# Nanobody changes against a DUF2511 domain-containing protein

Target, a DUF2511 domain-containing protein from Gammaproteobacteria: MNIRTTLIVVILFALSGCGQSSSSGLEVSKGEFGESWPFTVESGVVDCVDGQAAIFKTGGTSYQLNGFARSSGYAPIDPIWRENPEIPGVRVNIGSMIDLALEQC

Starting nanobody, numbered sequentially along the chain: QVQLQESGGGLVQAGDSLRLSCAASGRGFSLYAMGWFRQAPGKEREFVAGIDAVDGSTHYADFVKGRFTISRDNVKNTVYLQMNSLKPEDTAVYYCAANRVDIEILKSGNNNYWGQGTQVTVSS

Modelled complex:
């Protein structure tokens, strides 16, 4: 029968052997960061574009984290940037996410 | 993590010039928006000048436009404030600020790293 032949194993091995077809960036989540998590969404991917642009990808949208990303036309972070409920006008510090994104350069 | 140290403050007479320096330690200085704020006794800290990382554009509060010049040296990881035609009203503690996001967030005061400040005193 057609299963477990050398041809099937070779095909699966060739496809599996390249096992580094990962998306770029670093996955991050609220569970990992707890209270320091700066977004209103629960997870996404931080990444670096063009060596300087820090972005956060979630829900099919790539958001700017720094001015380099904004100048490249990425979506404003404002709608998903969590506010500190105890200090009016202050956003949760986003610097650690920018640092992680820039490490992906 | 960036650390900021101001220097160059002092006592001067009205009309004098003074140059403030802010040395930054840590990686990625060229990616930060940098700026200066000041706080006079009994007043809130206020934006003075800023320089964006993206395009090097300079931004000034209305009260200092034309008298002060901000610049940066990405090799020495230093930002400067050249203050000319100083007035007694310029007397304040001057703070260096750095922001990982951009110049607009720096100007708002959100998410800034701050130096400890340097005193500028302008006598009449």
């Amino acid at each position: 029968m057609n299963i477990r032949t050398t041809l099937i194993v070779v095909i699966l091995f060739a496809l599996s052997g390249c096992g580094q077809s990962s998306s770029s960036g670093l996955e991050v989540s609220k569970g990992e960061f707890g209270e320091s998590w700066p977004f209103t969404v629960e997870s996404g991917v931080v990444d670096c574009v063009d060596g300087q642009a820090a972005i956060f990808k979630t829900g099919g949208t790539s958001y700017q984290l720094n001015g380099f990303a904004r100048s490249s036309g990425y979506a404003p972070i404002d709608p998903i940037w969590r506010e500190n409920p105890e200090i009016p006008g202050v956003r949760v510090n986003i610097g650690s996410m920018i640092d992680l994104a820039l490490e992906q350069c | 993590q960036v650390q900021l140290q101001e220097s160059g403050g002092g006592l001067v007479q009205a009309g004098d010039s003074l140059r403030l320096s802010c040395a930054a330690s840590g990686r990625g200085f060229s990616l930060y928006a940098m700026g200066w704020f000041r706080q006079a006794p009994g007043k809130e800290r206020e934006f003075v000048a800023g320089i964006d990382a993206v395009d090097g554009s300079t931004h000034y509060a209305d009260f200092v436009k034309g008298r002060f010049t901000i610049s940066r040296d990405n090799v020495k990881n230093t930002v400067y404030l050249q203050m000319n035609s100083l007035k007694p009203e310029d007397t304040a503690v001057y703070y260096c600020a750095a922001n990982r996001v951009d110049i607009e967030i720096l100007k708002s005061g959100n998410n800034n790293y701050w130096g400890q400040g340097t005193q500028v005193t302008v006598s009449s």

All structures and effects on binding here are a prediction model's estimates, and none was measured.

## V54M and V101A

Predicted binding deteriorated sharply after V54M and V101A. In the template, initially the starting design, Val54 in CDR2 rested against the target's Gly67 and Phe68, and Val101 in CDR3 formed a backbone-to-backbone hydrogen bond with Gly67. The mutant could not be placed reliably. Alanine retains the backbone groups, so lost side-chain bulk or the longer methionine may have been responsible.

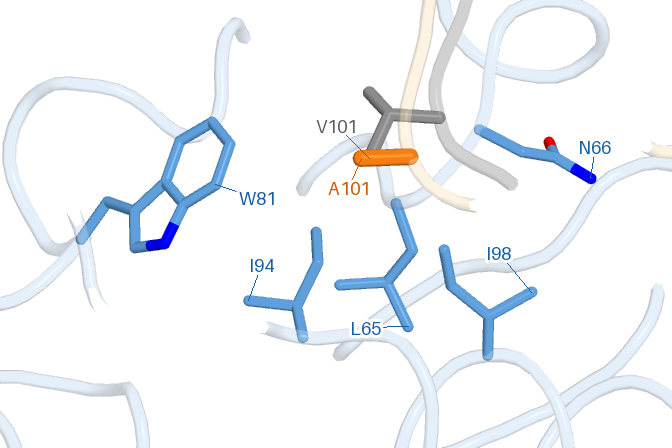
V101A (old side chain gray, new orange) with target residues in blue, including Leu65, Trp81 and Ile94. Throughout, dashed lines are the polar contacts of just the one model drawn; the text counts only contacts that most of the models share.

## V101K and N111Q

When introduced into the template, V101K and N111Q greatly impaired modelled binding. Asn111 in CDR3 had touched the target's Trp81 and hydrogen-bonded to the backbone of Arg91 and Ile94. No dependable complex emerged. Glutamine's extra carbon may have misplaced the amide, while lysine put a charge where a small hydrophobic residue had been.

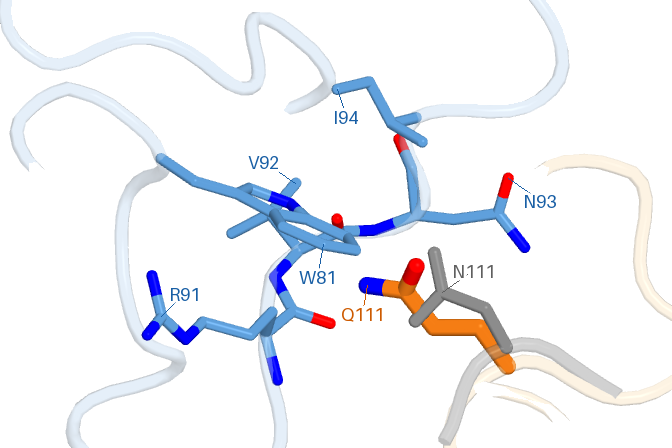
N111Q, overlaid on the template's pose, with target Trp81, Arg91 and Ile94.

## L31M, V101R and N111Y

L31M, V101R and N111Y likely made the nanobody a much looser binder. Leu31 in CDR1 had leaned on the target's Phe68. The mutant's position was uncertain, leaving no new contacts to interpret, but arginine and tyrosine may have been too large for the two CDR3 sites.

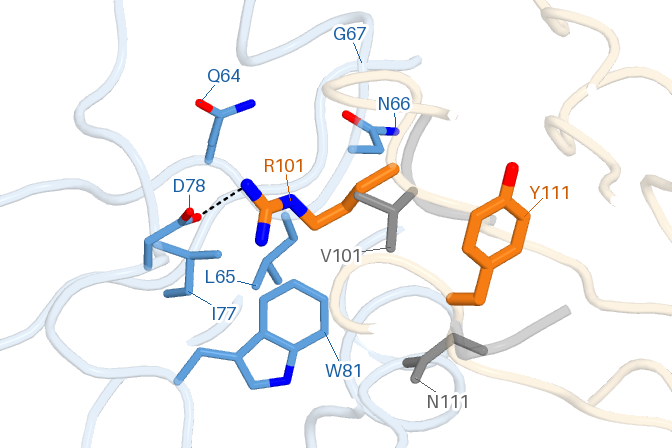
V101R and N111Y with target Gly67, Asp78 and Trp81.

## R100Q and D102G

With R100Q and D102G, predicted binding improved relative to the template. Arg100 in CDR3 had touched the target's Ile98 and formed a salt bridge with Asp99. Gln100 kept the Ile98 contact, hydrogen-bonded to Asp99 and reached Gly95, so the salt bridge appeared dispensable. The binder's Asp102 had only grazed the target's Gly67, and glycine made no lasting contact, though it may have eased the loop's fit. Neither change was tested alone. This mutant became the template.

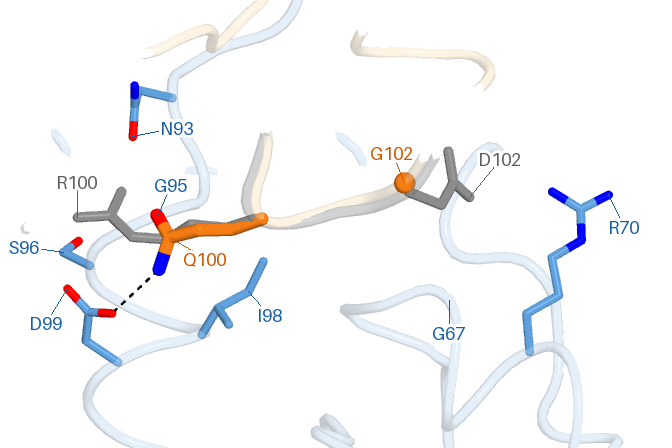
R100Q and D102G with target Gly67, Gly95, Ile98 and Asp99.

## A33S, N99S and N110G

A33S, N99S and N110G were expected to weaken the complex. Binder positions 33 (CDR1) and 99 (CDR3) had no steady target contact before or after. Glycine removed the contact between Asn110 in CDR3 and the target's Val90, a plausible cost. Gln100 also lost the target's Gly95, although Val101 gained Ile94. The template was kept.

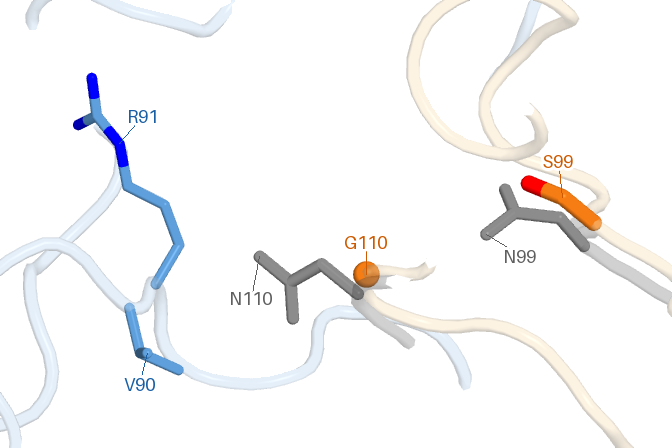
N110G and N99S with target Val90 and Arg91.

## A53L, V101R and N110K

Computed binding fell steeply after A53L, V101R and N110K. In the template, Ala53 in CDR2 touched the target's Phe68, Asn110 touched Val90, and Val101 lay against Trp81 while bonding to Gly67. The mutant found no reliable placement. All three side chains grew, so crowding was one possible cause.

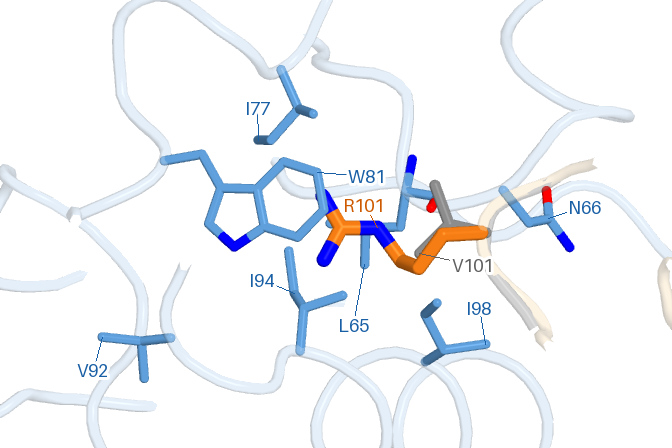
V101R, overlaid on the template's pose, with target Leu65, Trp81 and Ile94.

## V54P, V101T and N110G

Introducing V54P, V101T and N110G severely impaired predicted binding, and the binding mode became uncertain. Threonine has valine's shape but would bring a hydroxyl to the hydrophobic contact with the target's Trp81. Proline could have distorted CDR2 beside the target's Gly67 and Phe68, and glycine left no side chain for Val90.

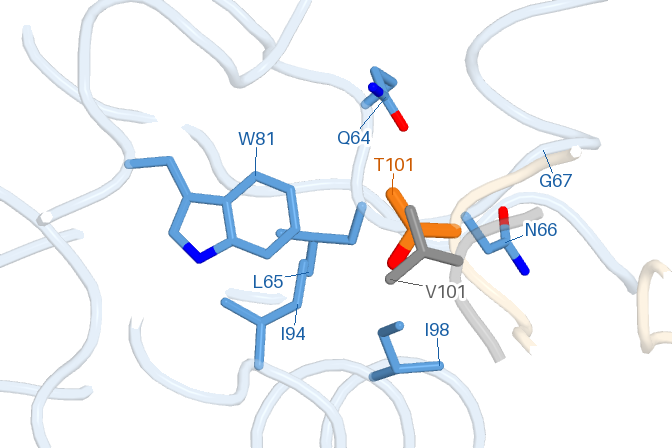
V101T with target Gly67, Trp81 and Ile94.

## L31I, A53P and V54M

L31I, A53P and V54M likely made the nanobody a far looser binder. All three original residues had met the target's Phe68, with Leu31 also reaching Leu102 and Val54 reaching Gly67. No trustworthy complex was obtained. The replacements were all nonpolar, suggesting that shape mattered around this aromatic ring as well as hydrophobicity.

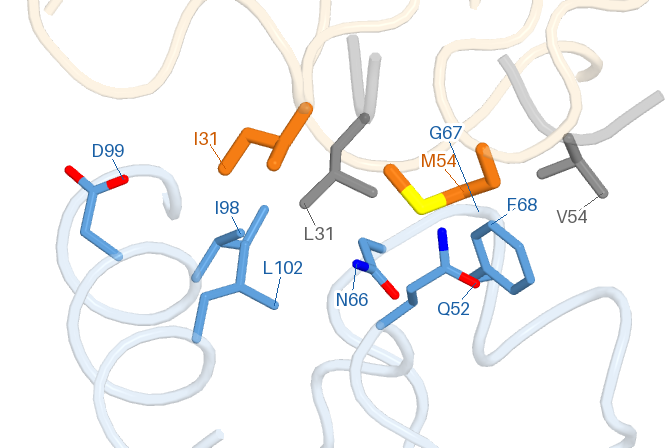
L31I and V54M with target Gly67, Phe68 and Leu102.

## L31N and N110R

With L31N and N110R, predicted binding stayed about level with the template. Asn31 kept the target's Phe68 but lost Leu102. Arg110 traded the Val90 contact for one with Gly89 and a hydrogen bond to the Pro88 backbone.

Elsewhere, Val54 reached the target's Ser71, and the backbones of Gln100 and Val101 gained hydrogen bonds to Gly67 and Gln64, respectively. Gln100 lost the target's Gly95 and Asp99, and Asn111 lost Asn93. Gains and losses may have cancelled, and the template was retained.

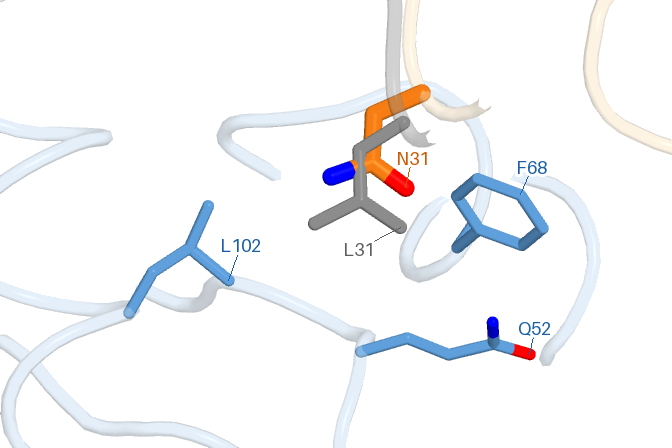
L31N with target Gln52, Phe68 and Leu102.

## S30Y and L31Y

S30Y and L31Y were expected to weaken the complex greatly. Tyr30 in CDR1, like the serine, only brushed the target's Phe68. Tyr31 kept Phe68 and Leu102 and added Gln52, but the nanobody shifted, with Gln100 losing the target's Gly95 and Asn111 losing Asn93. The bulky rings may have pushed it out of its favored position.

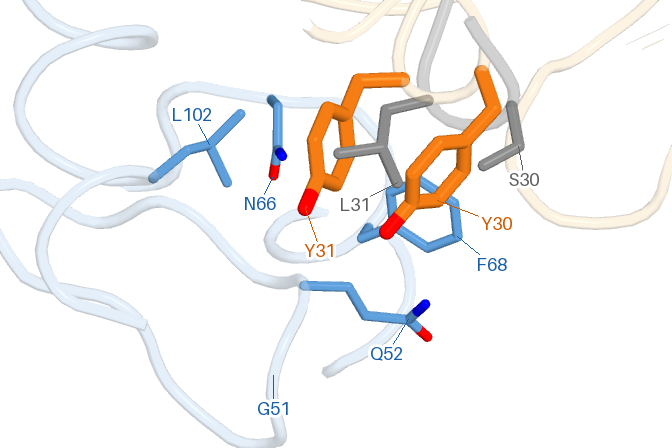
L31Y and S30Y with target Gln52, Phe68 and Leu102.

## A33S, K107L and Y113Q

Predicted binding improved greatly after A33S, K107L and Y113Q. None of these binder positions, one in CDR1 and two in CDR3, held a steady target contact before or after. Yet Gln100 gained a backbone-to-backbone hydrogen bond with the target's Gly67, and Asn111 settled against Trp81 and Arg91. Gln100 gave up the target's Gly95 and Asp99, and Asn111 gave up Asn93.

An indirect effect on loop shape was plausible, but no single change could be credited, and A33S had also appeared in a mutant predicted to be weaker. This mutant became the template.

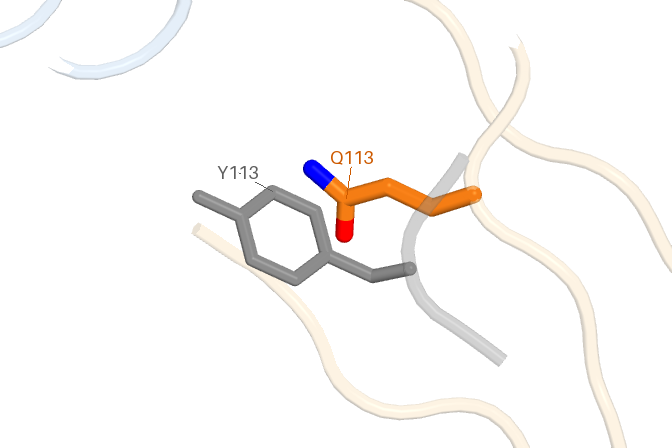
Y113Q, with no target residue near enough to be drawn.

## S30D, V101T and N111T

In the new template, S30D, V101T and N111T greatly impaired modelled binding, leaving no credible placement. Ser30 had only skimmed the target's Phe68, but Val101 had nestled against Trp81 and Ile94, and Asn111 had touched Trp81 and bonded to the Arg91 backbone. Threonine may have been too polar at 101 and the wrong shape at 111.

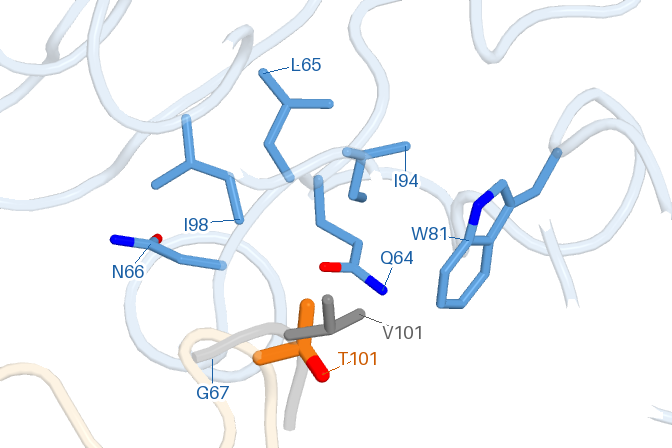
V101T, overlaid on the template's pose, with target Gly67, Trp81 and Ile94.

## S30D, Q100P and G102E

S30D, Q100P and G102E likely made the nanobody a much looser binder. Asp30 remained marginal to the target's Phe68, and Pro100 preserved the Gly67 hydrogen bond and Ile98 contact. Glu102, replacing a glycine that had just grazed the target's Gly67, added a salt bridge to Arg70. These contacts did not explain the decline, though strain in CDR3 was possible.

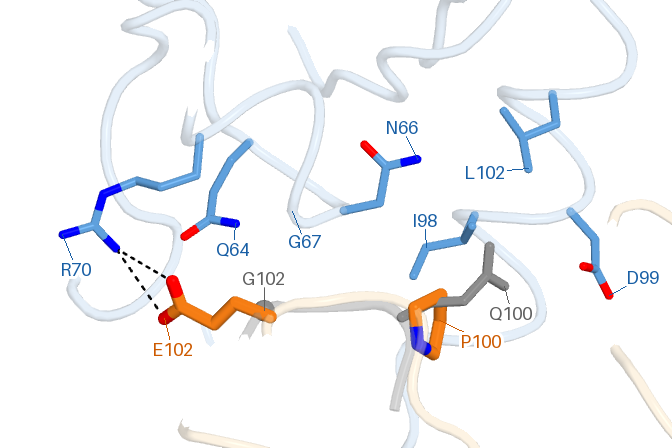
Q100P and G102E with target Gly67, Arg70 and Ile98.

## I105V, N110S and N111Y

With I105V, N110S and N111Y, computed binding deteriorated sharply. Ile105 in CDR3 had joined Asn111 against the target's Trp81, while Asn110 and Asn111 had hydrogen-bonded to the backbone of Gly89 and Arg91, respectively. The mutant could not be positioned with confidence. Shortening two side chains and enlarging the third may have spoiled this fit.

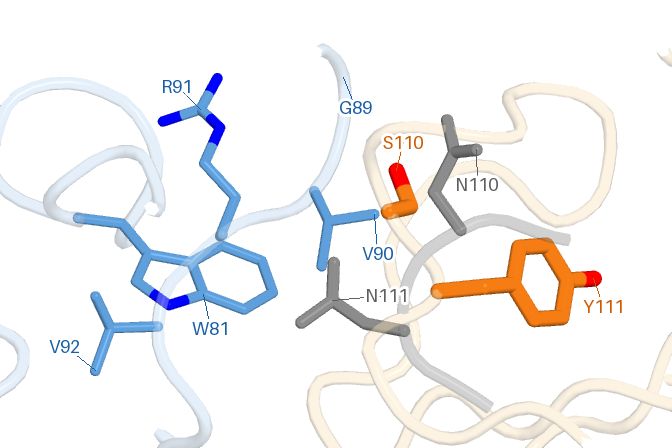
N111Y and N110S with target Trp81, Gly89 and Arg91.

## S30R and G102R

S30R and G102R were expected to weaken the complex substantially. Arg30 stayed at the fringe of the target's Phe68. Arg102 lay against the target's Arg70 and formed a salt bridge with Asp78, but the binder's Asn111 lost Trp81. As with glutamate, a long side chain at 102 may have won its salt bridge at the expense of the loop's fit.

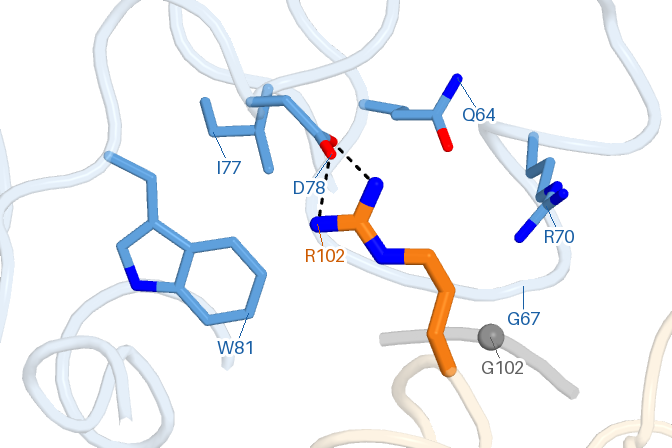
G102R with target Gly67, Arg70, Asp78 and Trp81.

## L31M, V54I and N110H

Predicted binding deteriorated after L31M, V54I and N110H. Met31 added the target's Gln52 to Phe68 and Leu102, and Ile54 kept Gly67 and Phe68, but the binder's Ala53 lost Phe68. His110 touched the target's Gly89 without asparagine's hydrogen bond to its backbone. Either loss could have contributed, and the template stood.

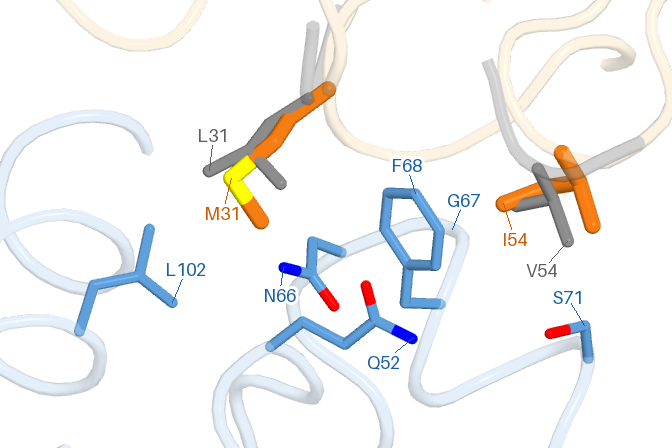
L31M and V54I with target Gln52, Gly67, Phe68 and Leu102.

## L31R, Q100E and G102D

Introducing L31R, Q100E and G102D greatly impaired predicted binding. Arg31 kept the target's Leu102 and formed a salt bridge with Asp99, but both it and Ala53 lost Phe68. Glu100 kept the target's Ile98, lost the Gly67 hydrogen bond and brought a negative charge close to Asp99. Asp102 only brushed the target's Gln64, Gly67 and Arg70. Repulsion and poorer coverage of Phe68 probably outweighed the salt bridge.

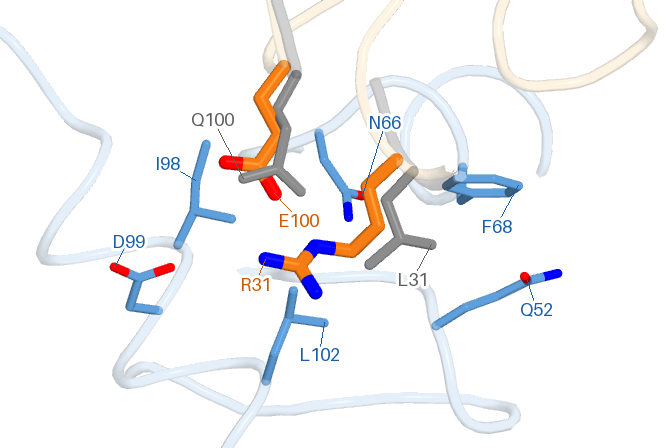
Q100E and L31R with target Phe68, Ile98, Asp99 and Leu102.

## The final design

The best design carried A33S, R100Q, D102G, K107L and Y113Q. It was predicted to bind far better than the start, with a confidently modelled interface.

Final sequence: QVQLQESGGGLVQAGDSLRLSCAASGRGFSLYSMGWFRQAPGKEREFVAGIDAVDGSTHYADFVKGRFTISRDNVKNTVYLQMNSLKPEDTAVYYCAANQVGIEILLSGNNNQWGQGTQVTVSS

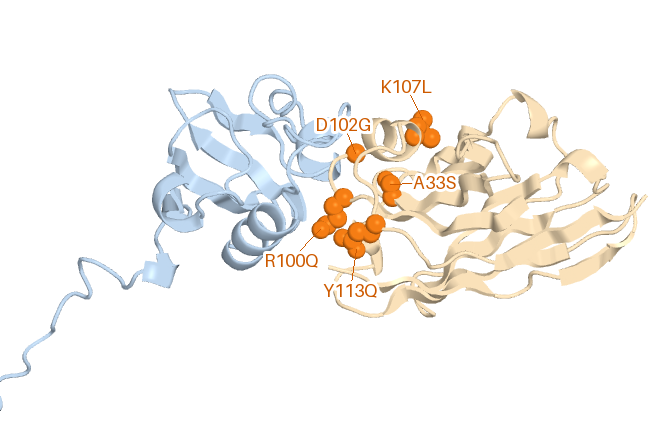
The final complex, with the target pale blue, the binder pale orange and side chains that differ from the start as orange spheres.

## What this target wants from a binder

The predictions favored compact nonpolar side chains around the target's Phe68, supplied by the binder's Leu31, Ala53 and Val54, although Asn31 was tolerated alongside N110R. In CDR3, they favored neutral Gln100 against the target's Ile98, with the backbones of Gln100 and Val101 bonded to Gly67. Hydrophobic Val101 and Ile105 covered the target's Trp81, helped by Asn111, while the short polar Asn110 and Asn111 bonded to the backbone of Gly89 and Arg91. Glycine was preferred at binder position 102, and changes away from the interface also mattered.

The predictions argued against replacing Val101 or Asn111, since every such mutant lost its reliable placement. They also disfavored bulky residues in CDR1, a negative charge near the target's Asp99, and charged side chains at binder position 102, even those forming salt bridges. Every mutant combined several changes, so these preferences for individual positions remained inferences.